Client: The target is a DUF6894 family protein from Devosia.

Target sequence: MSVFYFDVVQNGDLEIDHVGIECRNIEHAQAEAQRAAMEMAMELGASELVLKIVVADQNYRQVLWLTIMIASGEIQPLAETRH

Starting antibody Fv, numbered sequentially along each chain: VH: QVQLQQSDAELVKPGASVKISCKASGYTDPRDYMHWVKQKPEQGLEWIGYIDVYLGITKYNEKFKGKATLTADKSSSTAYMQLNSLTSEDSAVYFCKMVVGDYWGQGTTLTVSS VL: DIVMTQSQKFMSTSLGNRVSVTCKASQNVGKRLAWFQQKPGQSPKTLIYSASSRASGVPDRFTGSGSGTDFTLTINNVQSEDLAEYFCQQSKSLPVTFGGGTKLEIK

The predicted pose of the binder on its target:
Amino acid sequence: MSVFYFDVVQNGDLEIDHVGIECRNIEHAQAEAQRAAMEMAMELGASELVLKIVVADQNYRQVLWLTIMIASGEIQPLAETRH
Amino acid sequence: QVQLQQSDAELVKPGASVKISCKASGYTDPRDYMHWVKQKPEQGLEWIGYIDVYLGITKYNEKFKGKATLTADKSSSTAYMQLNSLTSEDSAVYFCKMVVGDYWGQGTTLTVSS
Amino acid sequence: DIVMTQSQKFMSTSLGNRVSVTCKASQNVGKRLAWFQQKPGQSPKTLIYSASSRASGVPDRFTGSGSGTDFTLTINNVQSEDLAEYFCQQSKSLPVTFGGGTKLEIK
């Protein structure tokens, strides 16, 4: 068991986790991040959303991240972000 | 610690394009996003968009889609904004702002003159 | 878009006084509200984030308050270096939007 910190970036705006959550291991911390991201995305209900969680260990070393993106609009050819 | 250095002022003709750079010194953080902001003289601030410097994911203010293109080079810690099809309405000071640490660049003045 | 309104465009005060700059959001932004200071010819500087948290290096005579739609930046014991324009900004919803600014003059 060790403490992991879950910093949230919502639409490019950072919120630092000063509290942390005790997790068995990094796999448990990843599962907690996934659950939290899905809950936040559902609550926001935005037509456009970029949500990122960056997980740090007890030494404040960043160990993983995940992101959820929501976009909507008229039906058209595939949106291109590749260069 | 972390400083944001923007490229020099530009004087350009209508119809041209310009690419403004914003170099961070010191580090790359996966939480970092770079915002770009426009300020015309005697006017307020207008948000152009942001880029996730780590992943390259972008979001634009609808007013600037097609006008601005945001990119980043993670290896050099430099973000870029390209402005296309310039008109006198694009004459302004442009700022970059890094999310981690709330650092602002010094601004880049763009003058579009015929 | 969320419209941020700073109803007073200009304010004038004397050294040592207390002033309050107000900002109203057209929709609930929670605490996702920041205050910036911009001196002539300079880039903006973050004073307050999350409605009430002071950024690093900001004197404690600057305080932010409010949540939801009504926000206030209070400057206590105004100093000559506080001559600047002050902007609010919401980041709850895209696009990010700024207030029109309030210019503080010191008599």

Consultant: All structures and outcomes here are computer predictions, untested by experiment.

Client: Would you keep or drop a variant with heavy-chain L55D and V99H?

Consultant: Drop it; predicted binding suffers badly. Heavy-chain Leu55 rests on the target's Trp65, and Val99 on its Leu14. With more polar side chains at both hydrophobic contacts, the variant has no reliable pose. Either substitution could be responsible.

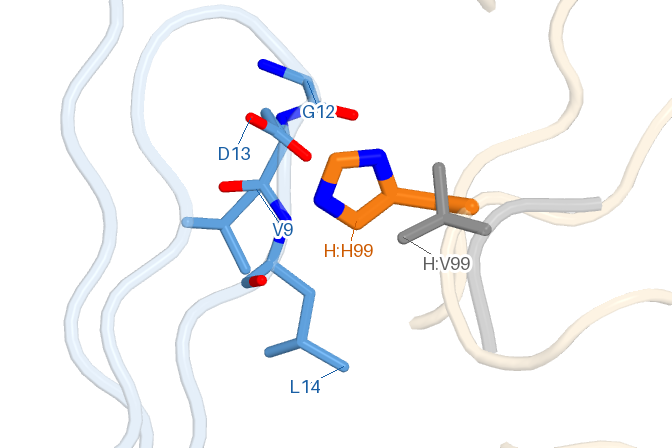
Heavy-chain V99H overlaid on the parent's pose, with the old side chain gray, the new one orange and target Gly12, Asp13 and Leu14 blue. Throughout, dashed lines are the polar contacts of just the one model drawn; the text follows the consensus of the predictions, so the two can differ.

Client: True or false: heavy-chain L55A with light-chain S91D would cost some binding.

Consultant: True; the predicted loss is large, and the placement becomes uncertain. Alanine offers the target's Trp65 less surface. Light-chain Ser91 hydrogen-bonds to target Asp13, which an aspartate might repel, but the two effects can't be separated.

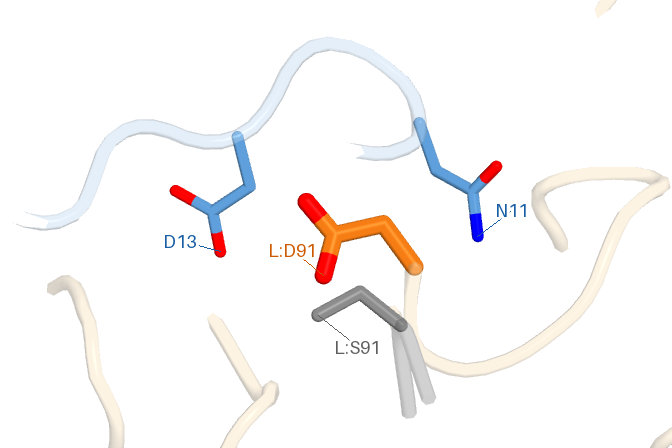
Light-chain S91D beside target Asn11 and Asp13.

Client: Is it correct that heavy-chain H35N outperforms the parent sequence?

Consultant: Incorrect; it is predicted to underperform. His35 lies against target Gly12 and hydrogen-bonds to its backbone, whereas the shorter asparagine hardly reaches it. The salt bridge from light-chain Arg32 to target Asp13 also disappears.

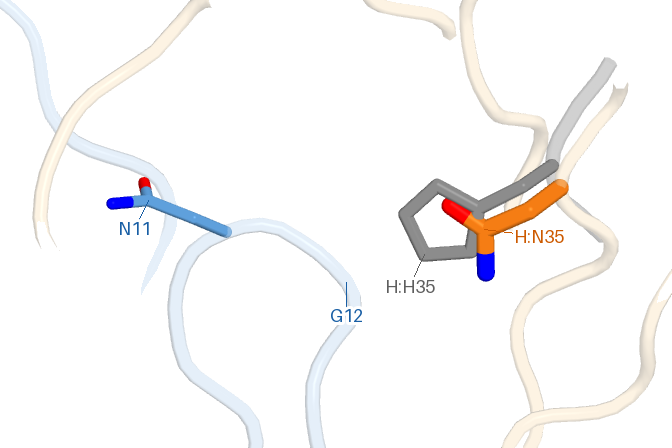
Heavy-chain H35N near target Asn11 and Gly12.

Client: Say we engineer in heavy-chain H35L. Gain, loss or no real change?

Consultant: A large predicted loss, with no dependable pose. Leucine's side chain cannot hydrogen-bond to target Gly12. Together with the asparagine result, this suggests the position needs both polarity and reach.

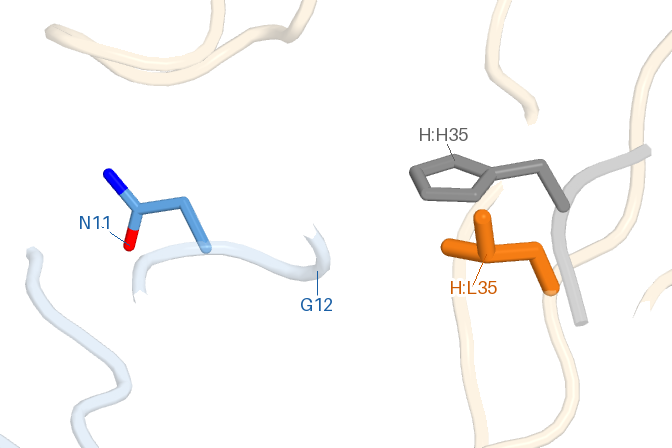
Heavy-chain H35L facing target Asn11 and Gly12.

Client: Keep or drop heavy-chain Y33K?

Consultant: Drop it; modelled binding suffers greatly. Tyr33 covers target Val9 and Gly12, while the lysine variant finds no convincing placement. It probably sacrifices a useful flat ring while bringing positive charge near target Lys52.

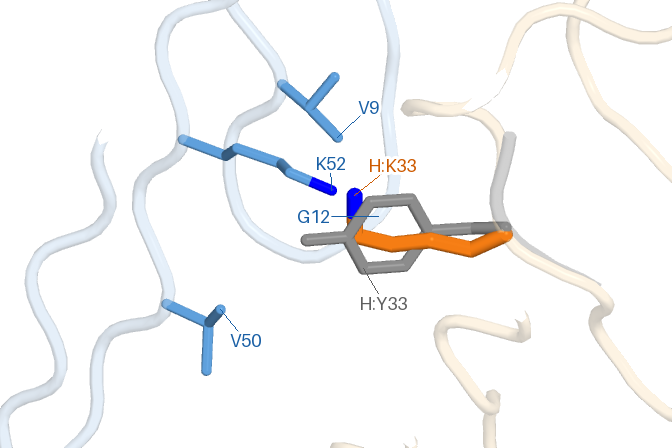
Heavy-chain Y33K overlaid on the parent's pose, with target Val9, Gly12, Val50 and Lys52.

Client: True or false: heavy-chain L55R would cost some binding.

Consultant: True; much of it is predicted to go. Leucine's contact with target Trp65 gives way to an unresolved pose. Arginine can stack on tryptophan, but here target Lys52 may repel it.

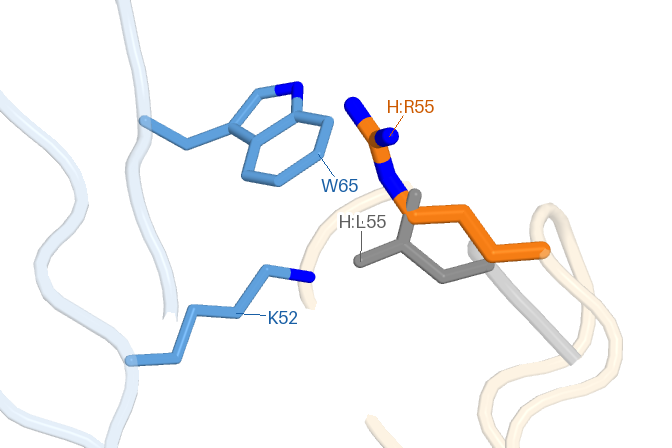
Heavy-chain L55R overlaid on the parent's pose, near target Lys52 and Trp65.

Client: Does heavy-chain Y33F with L55E outperform the parent sequence?

Consultant: Yes, in the prediction, and this becomes the parent sequence. Phe33 keeps tyrosine's contacts with target Val9 and Gly12 and adds Lys52, so the hydroxyl seems dispensable. Glu55 still lies against target Trp65, while gaining a salt bridge to Lys52 and a hydrogen bond to Thr67.

Glutamate's extra length may allow what aspartate could not, although the aspartate variant also carried V99H. Neither of this round's substitutions can take the credit alone.

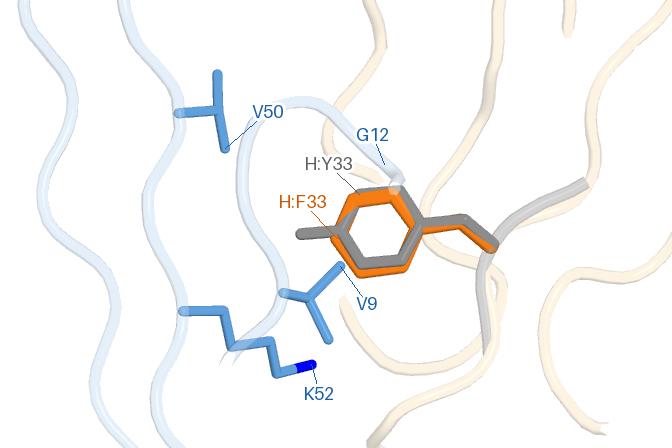
Heavy-chain Y33F among target Val9, Gly12, Val50 and Lys52.

Client: Say we introduce light-chain K92N. Gain, loss or no real change?

Consultant: No real change in predicted binding, so the parent sequence stays. Lysine and asparagine both merely graze target Gln10, Asn11 and Leu44, suggesting the charge matters little here.

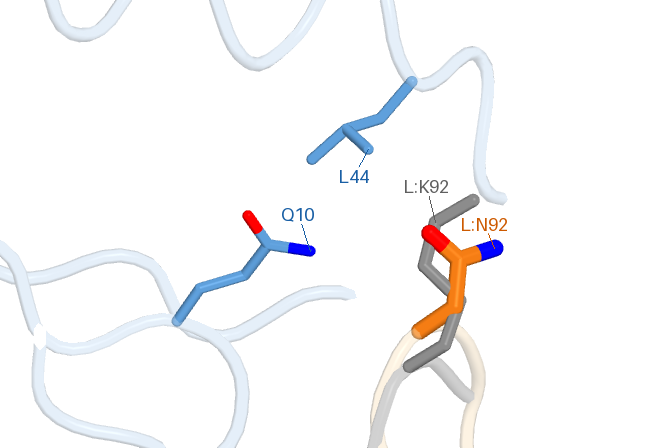
Light-chain K92N near target Gln10 and Leu44.

Client: Would you keep heavy-chain D52S?

Consultant: Drop it; computed binding suffers. Heavy-chain Asp52 forms a salt bridge with the target's Lys52, which neutral serine only brushes. Heavy-chain Phe33 picks up target Val50, but that apparently doesn't make up for the lost charge pair.

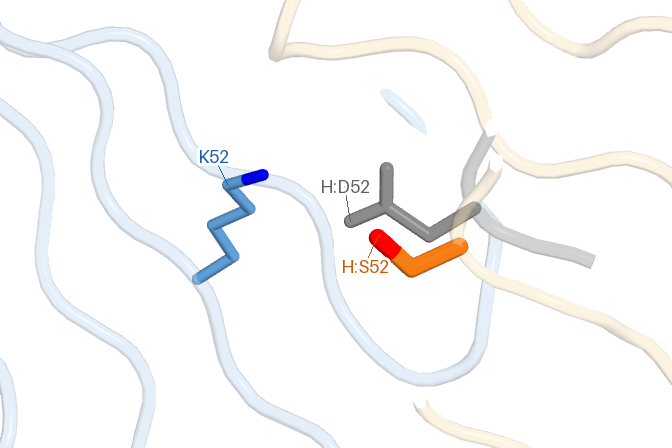
Heavy-chain D52S opposite target Lys52.

Client: True or false: heavy-chain Y54A would cost some binding.

Consultant: False; predicted binding is retained, though without a gain the parent sequence stands. Tyr54 leans on target Trp65, while alanine has only a faint contact with Lys52. The ring seems to contribute little, perhaps because heavy-chain Glu55 also covers that tryptophan.

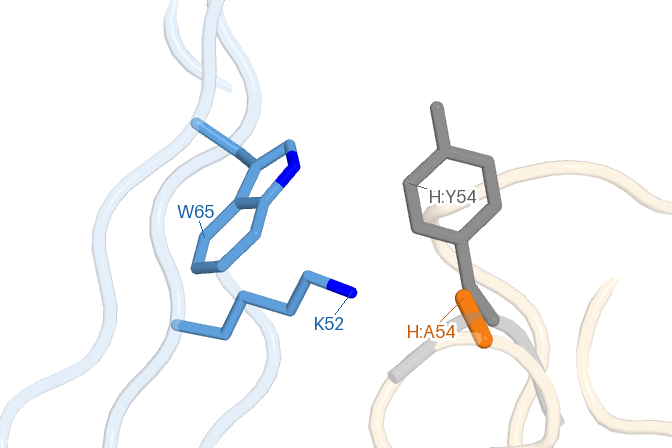
Heavy-chain Y54A near target Lys52 and Trp65.

Client: Is it correct that heavy-chain Y54R outperforms the parent sequence?

Consultant: Incorrect; it underperforms in the model. Arginine gives up tyrosine's contact with target Trp65 and makes no lasting one of its own. Since alanine is tolerated, the likelier problem is positive charge near target Lys52.

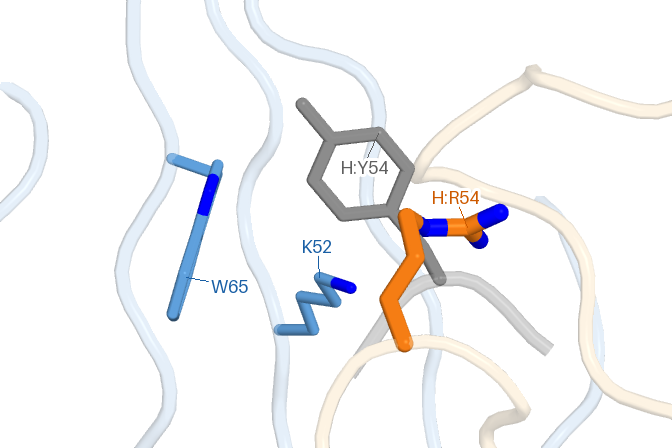
Heavy-chain Y54R beside target Lys52 and Trp65.

Client: Say we combine heavy-chain R31H and D52V. Gain, loss or no real change?

Consultant: A large predicted loss, leaving no trustworthy pose. Arg31 pairs with target Asp7 and lies across Leu14 and Val54, while heavy-chain Asp52 pairs with target Lys52. Mostly neutral histidine and nonpolar valine probably forfeit both salt bridges, though each one's share is unknown.

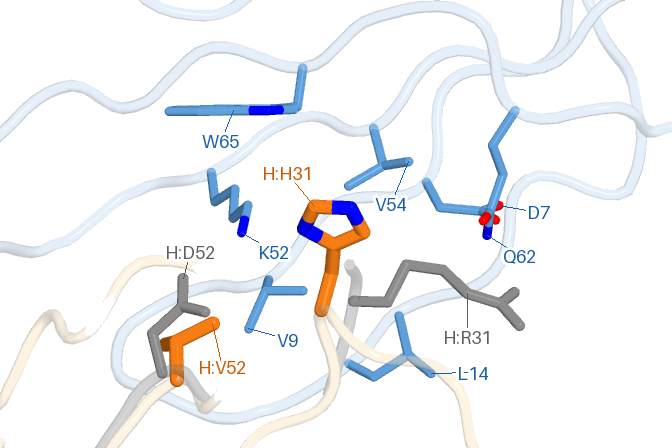
Heavy-chain R31H and D52V overlaid on the parent's pose, with target residues including Asp7, Leu14, Lys52 and Val54.

Client: Keep or drop heavy-chain Y50H?

Consultant: Keep it; predicted binding improves, making this the parent sequence. Tyrosine touches target Asn11 and Gly12, and histidine retains only Asn11. Elsewhere on the heavy chain, Val99 now reaches target Gly12, Lys59 hydrogen-bonds to the backbone of Ile70, and Phe33 trades target Lys52 for Val50. The smaller ring may let its neighbours settle more snugly.

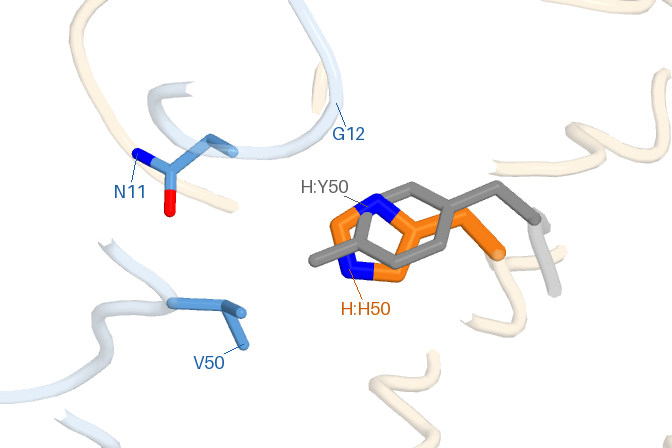
Heavy-chain Y50H with target Asn11, Gly12 and Val50.

Client: True or false: heavy-chain D102H would cost some binding.

Consultant: False; it is predicted to gain binding, and it joins the parent sequence. Neither aspartate nor histidine at this CDR-H3 position touches the target consistently, so the contacts don't explain the gain.

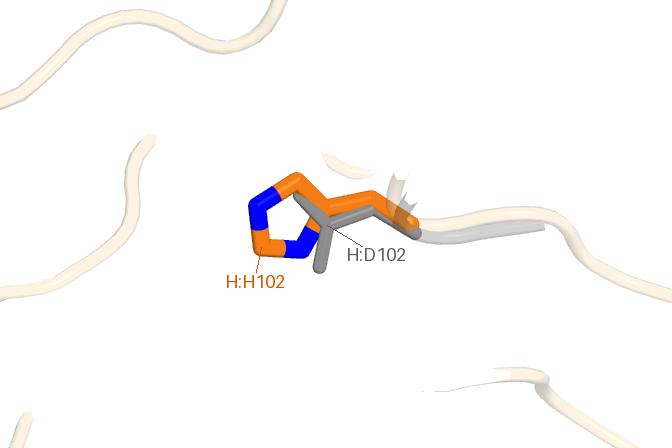
Heavy-chain D102H, with no target residue close enough to draw.

Client: Does light-chain S93N outperform the parent sequence?

Consultant: No; predicted performance is on par, so Ser93 stays. Both small polar side chains just skim target Asn11, and the amide appears to add nothing.

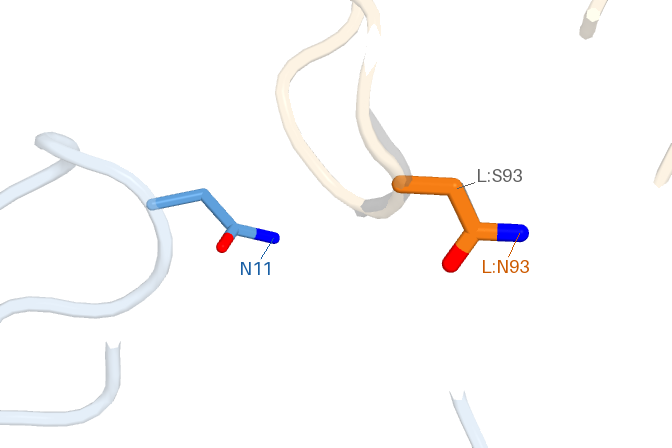
Light-chain S93N beside target Asn11.

Client: Say we pair heavy-chain R31H with light-chain R32L. Gain, loss or no real change?

Consultant: A large predicted loss. Heavy-chain Arg31 bridges to target Asp7 and lies over Val9, Leu14 and Val54; histidine keeps only Val54. Light-chain Arg32 forms salt bridges with target Asp13 and Glu15, plus hydrogen bonds to Gln10 and the Asp13 backbone; leucine simply rests on Gln10.

Heavy-chain Pro30 also loses target Val54, and new contacts along target Asn11 to Leu14 don't compensate. Leaving these acids unpaired probably hurts, but the damage can't be assigned to one substitution.

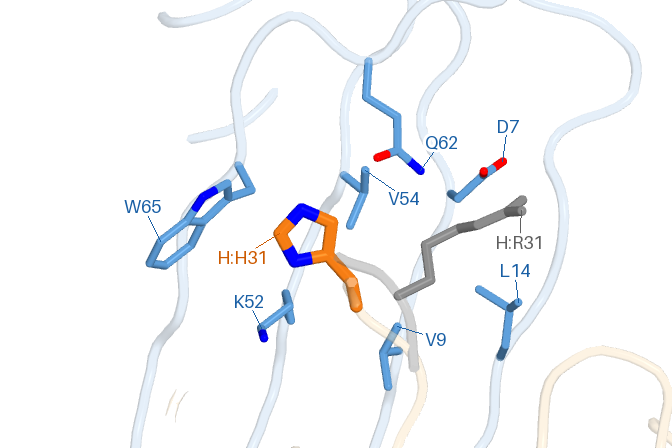
Heavy-chain R31H with target residues including Asp7, Val9, Leu14 and Val54.

Client: Would you keep heavy-chain R31K?

Consultant: Drop it; modelled binding suffers. Lysine preserves the salt bridge to target Asp7 and the contacts with Leu14 and Val54, but exchanges Val9 for Ile16. It also hydrogen-bonds to target Gln62, while heavy-chain Asp29 loses its own bond there. Charge alone seems insufficient, and arginine's broad, flat tip may fit these strands better.

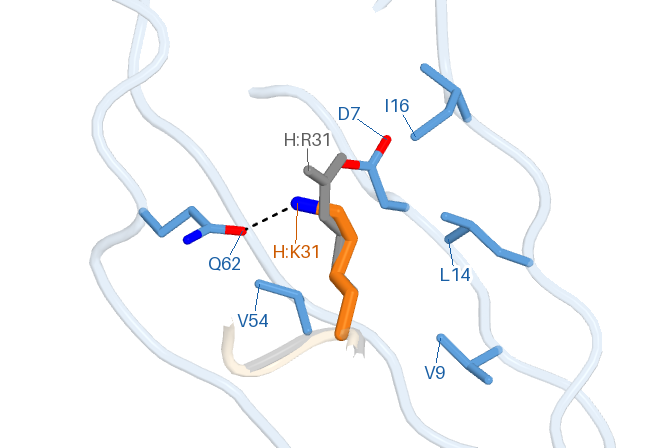
Heavy-chain R31K amid target Asp7, Val9, Leu14, Ile16, Val54 and Gln62.

Client: True or false: heavy-chain K59I would cost some binding.

Consultant: True; binding is predicted to fall. Isoleucine maintains lysine's contacts with target Val50 and Met69, but loses the salt bridge to Glu48 and the hydrogen bond to the Ile70 backbone. Neighbouring contacts shift too, with heavy-chain Arg31 leaving target Val9. The site seems to need both lysine's hydrocarbon stem and its charged tip.

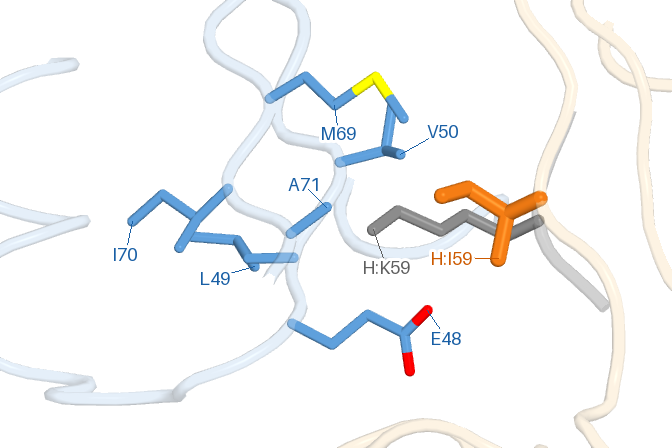
Heavy-chain K59I near target Glu48, Val50, Met69 and Ile70.

Client: Which design comes out best overall?

Consultant: The one carrying heavy-chain Y33F, Y50H, L55E and D102H, with the light chain unchanged. It is predicted to bind far better than the starting design, with a confidently modelled interface.

Its sequence: VH: QVQLQQSDAELVKPGASVKISCKASGYTDPRDFMHWVKQKPEQGLEWIGHIDVYEGITKYNEKFKGKATLTADKSSSTAYMQLNSLTSEDSAVYFCKMVVGHYWGQGTTLTVSS VL: DIVMTQSQKFMSTSLGNRVSVTCKASQNVGKRLAWFQQKPGQSPKTLIYSASSRASGVPDRFTGSGSGTDFTLTINNVQSEDLAEYFCQQSKSLPVTFGGGTKLEIK

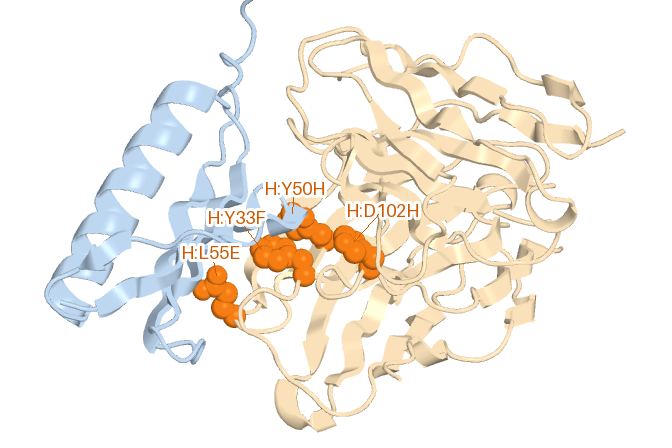
The final complex, with the target pale blue, the binder pale orange and side chains that differ from the start as orange spheres.

Client: So what does this target want from a binder?

Consultant: The predictions favor matched charges around a closely fitted patch of strands and loop. Heavy-chain Arg31 meets target Asp7, where even lysine does less well. Heavy-chain Lys59 meets Glu48, and light-chain Arg32 meets Asp13 and Glu15. The target's Lys52 is served by two acids, heavy-chain Asp52 and Glu55, the latter long enough to contact Trp65 and Thr67 as well.

Around target Val9, Asn11 and Gly12, they favor rings on the heavy chain: an aromatic at 33, histidine at 35 for the backbone hydrogen bond, and histidine over tyrosine at 50. Heavy-chain Val99 and light-chain Ser91 contact target Leu14 and Asp13 respectively, though neither is changed on its own. Heavy-chain His102 is preferred for reasons the contacts don't reveal.

There is some freedom at light-chain 92 and 93, which accept asparagine, and at heavy-chain 54, which accepts alanine. The predictions argue against positive charge at heavy-chain 33, 54 or 55, near target Lys52, against losing the hydrogen bond to Gly12, and against neutral replacements for the salt-bridging side chains.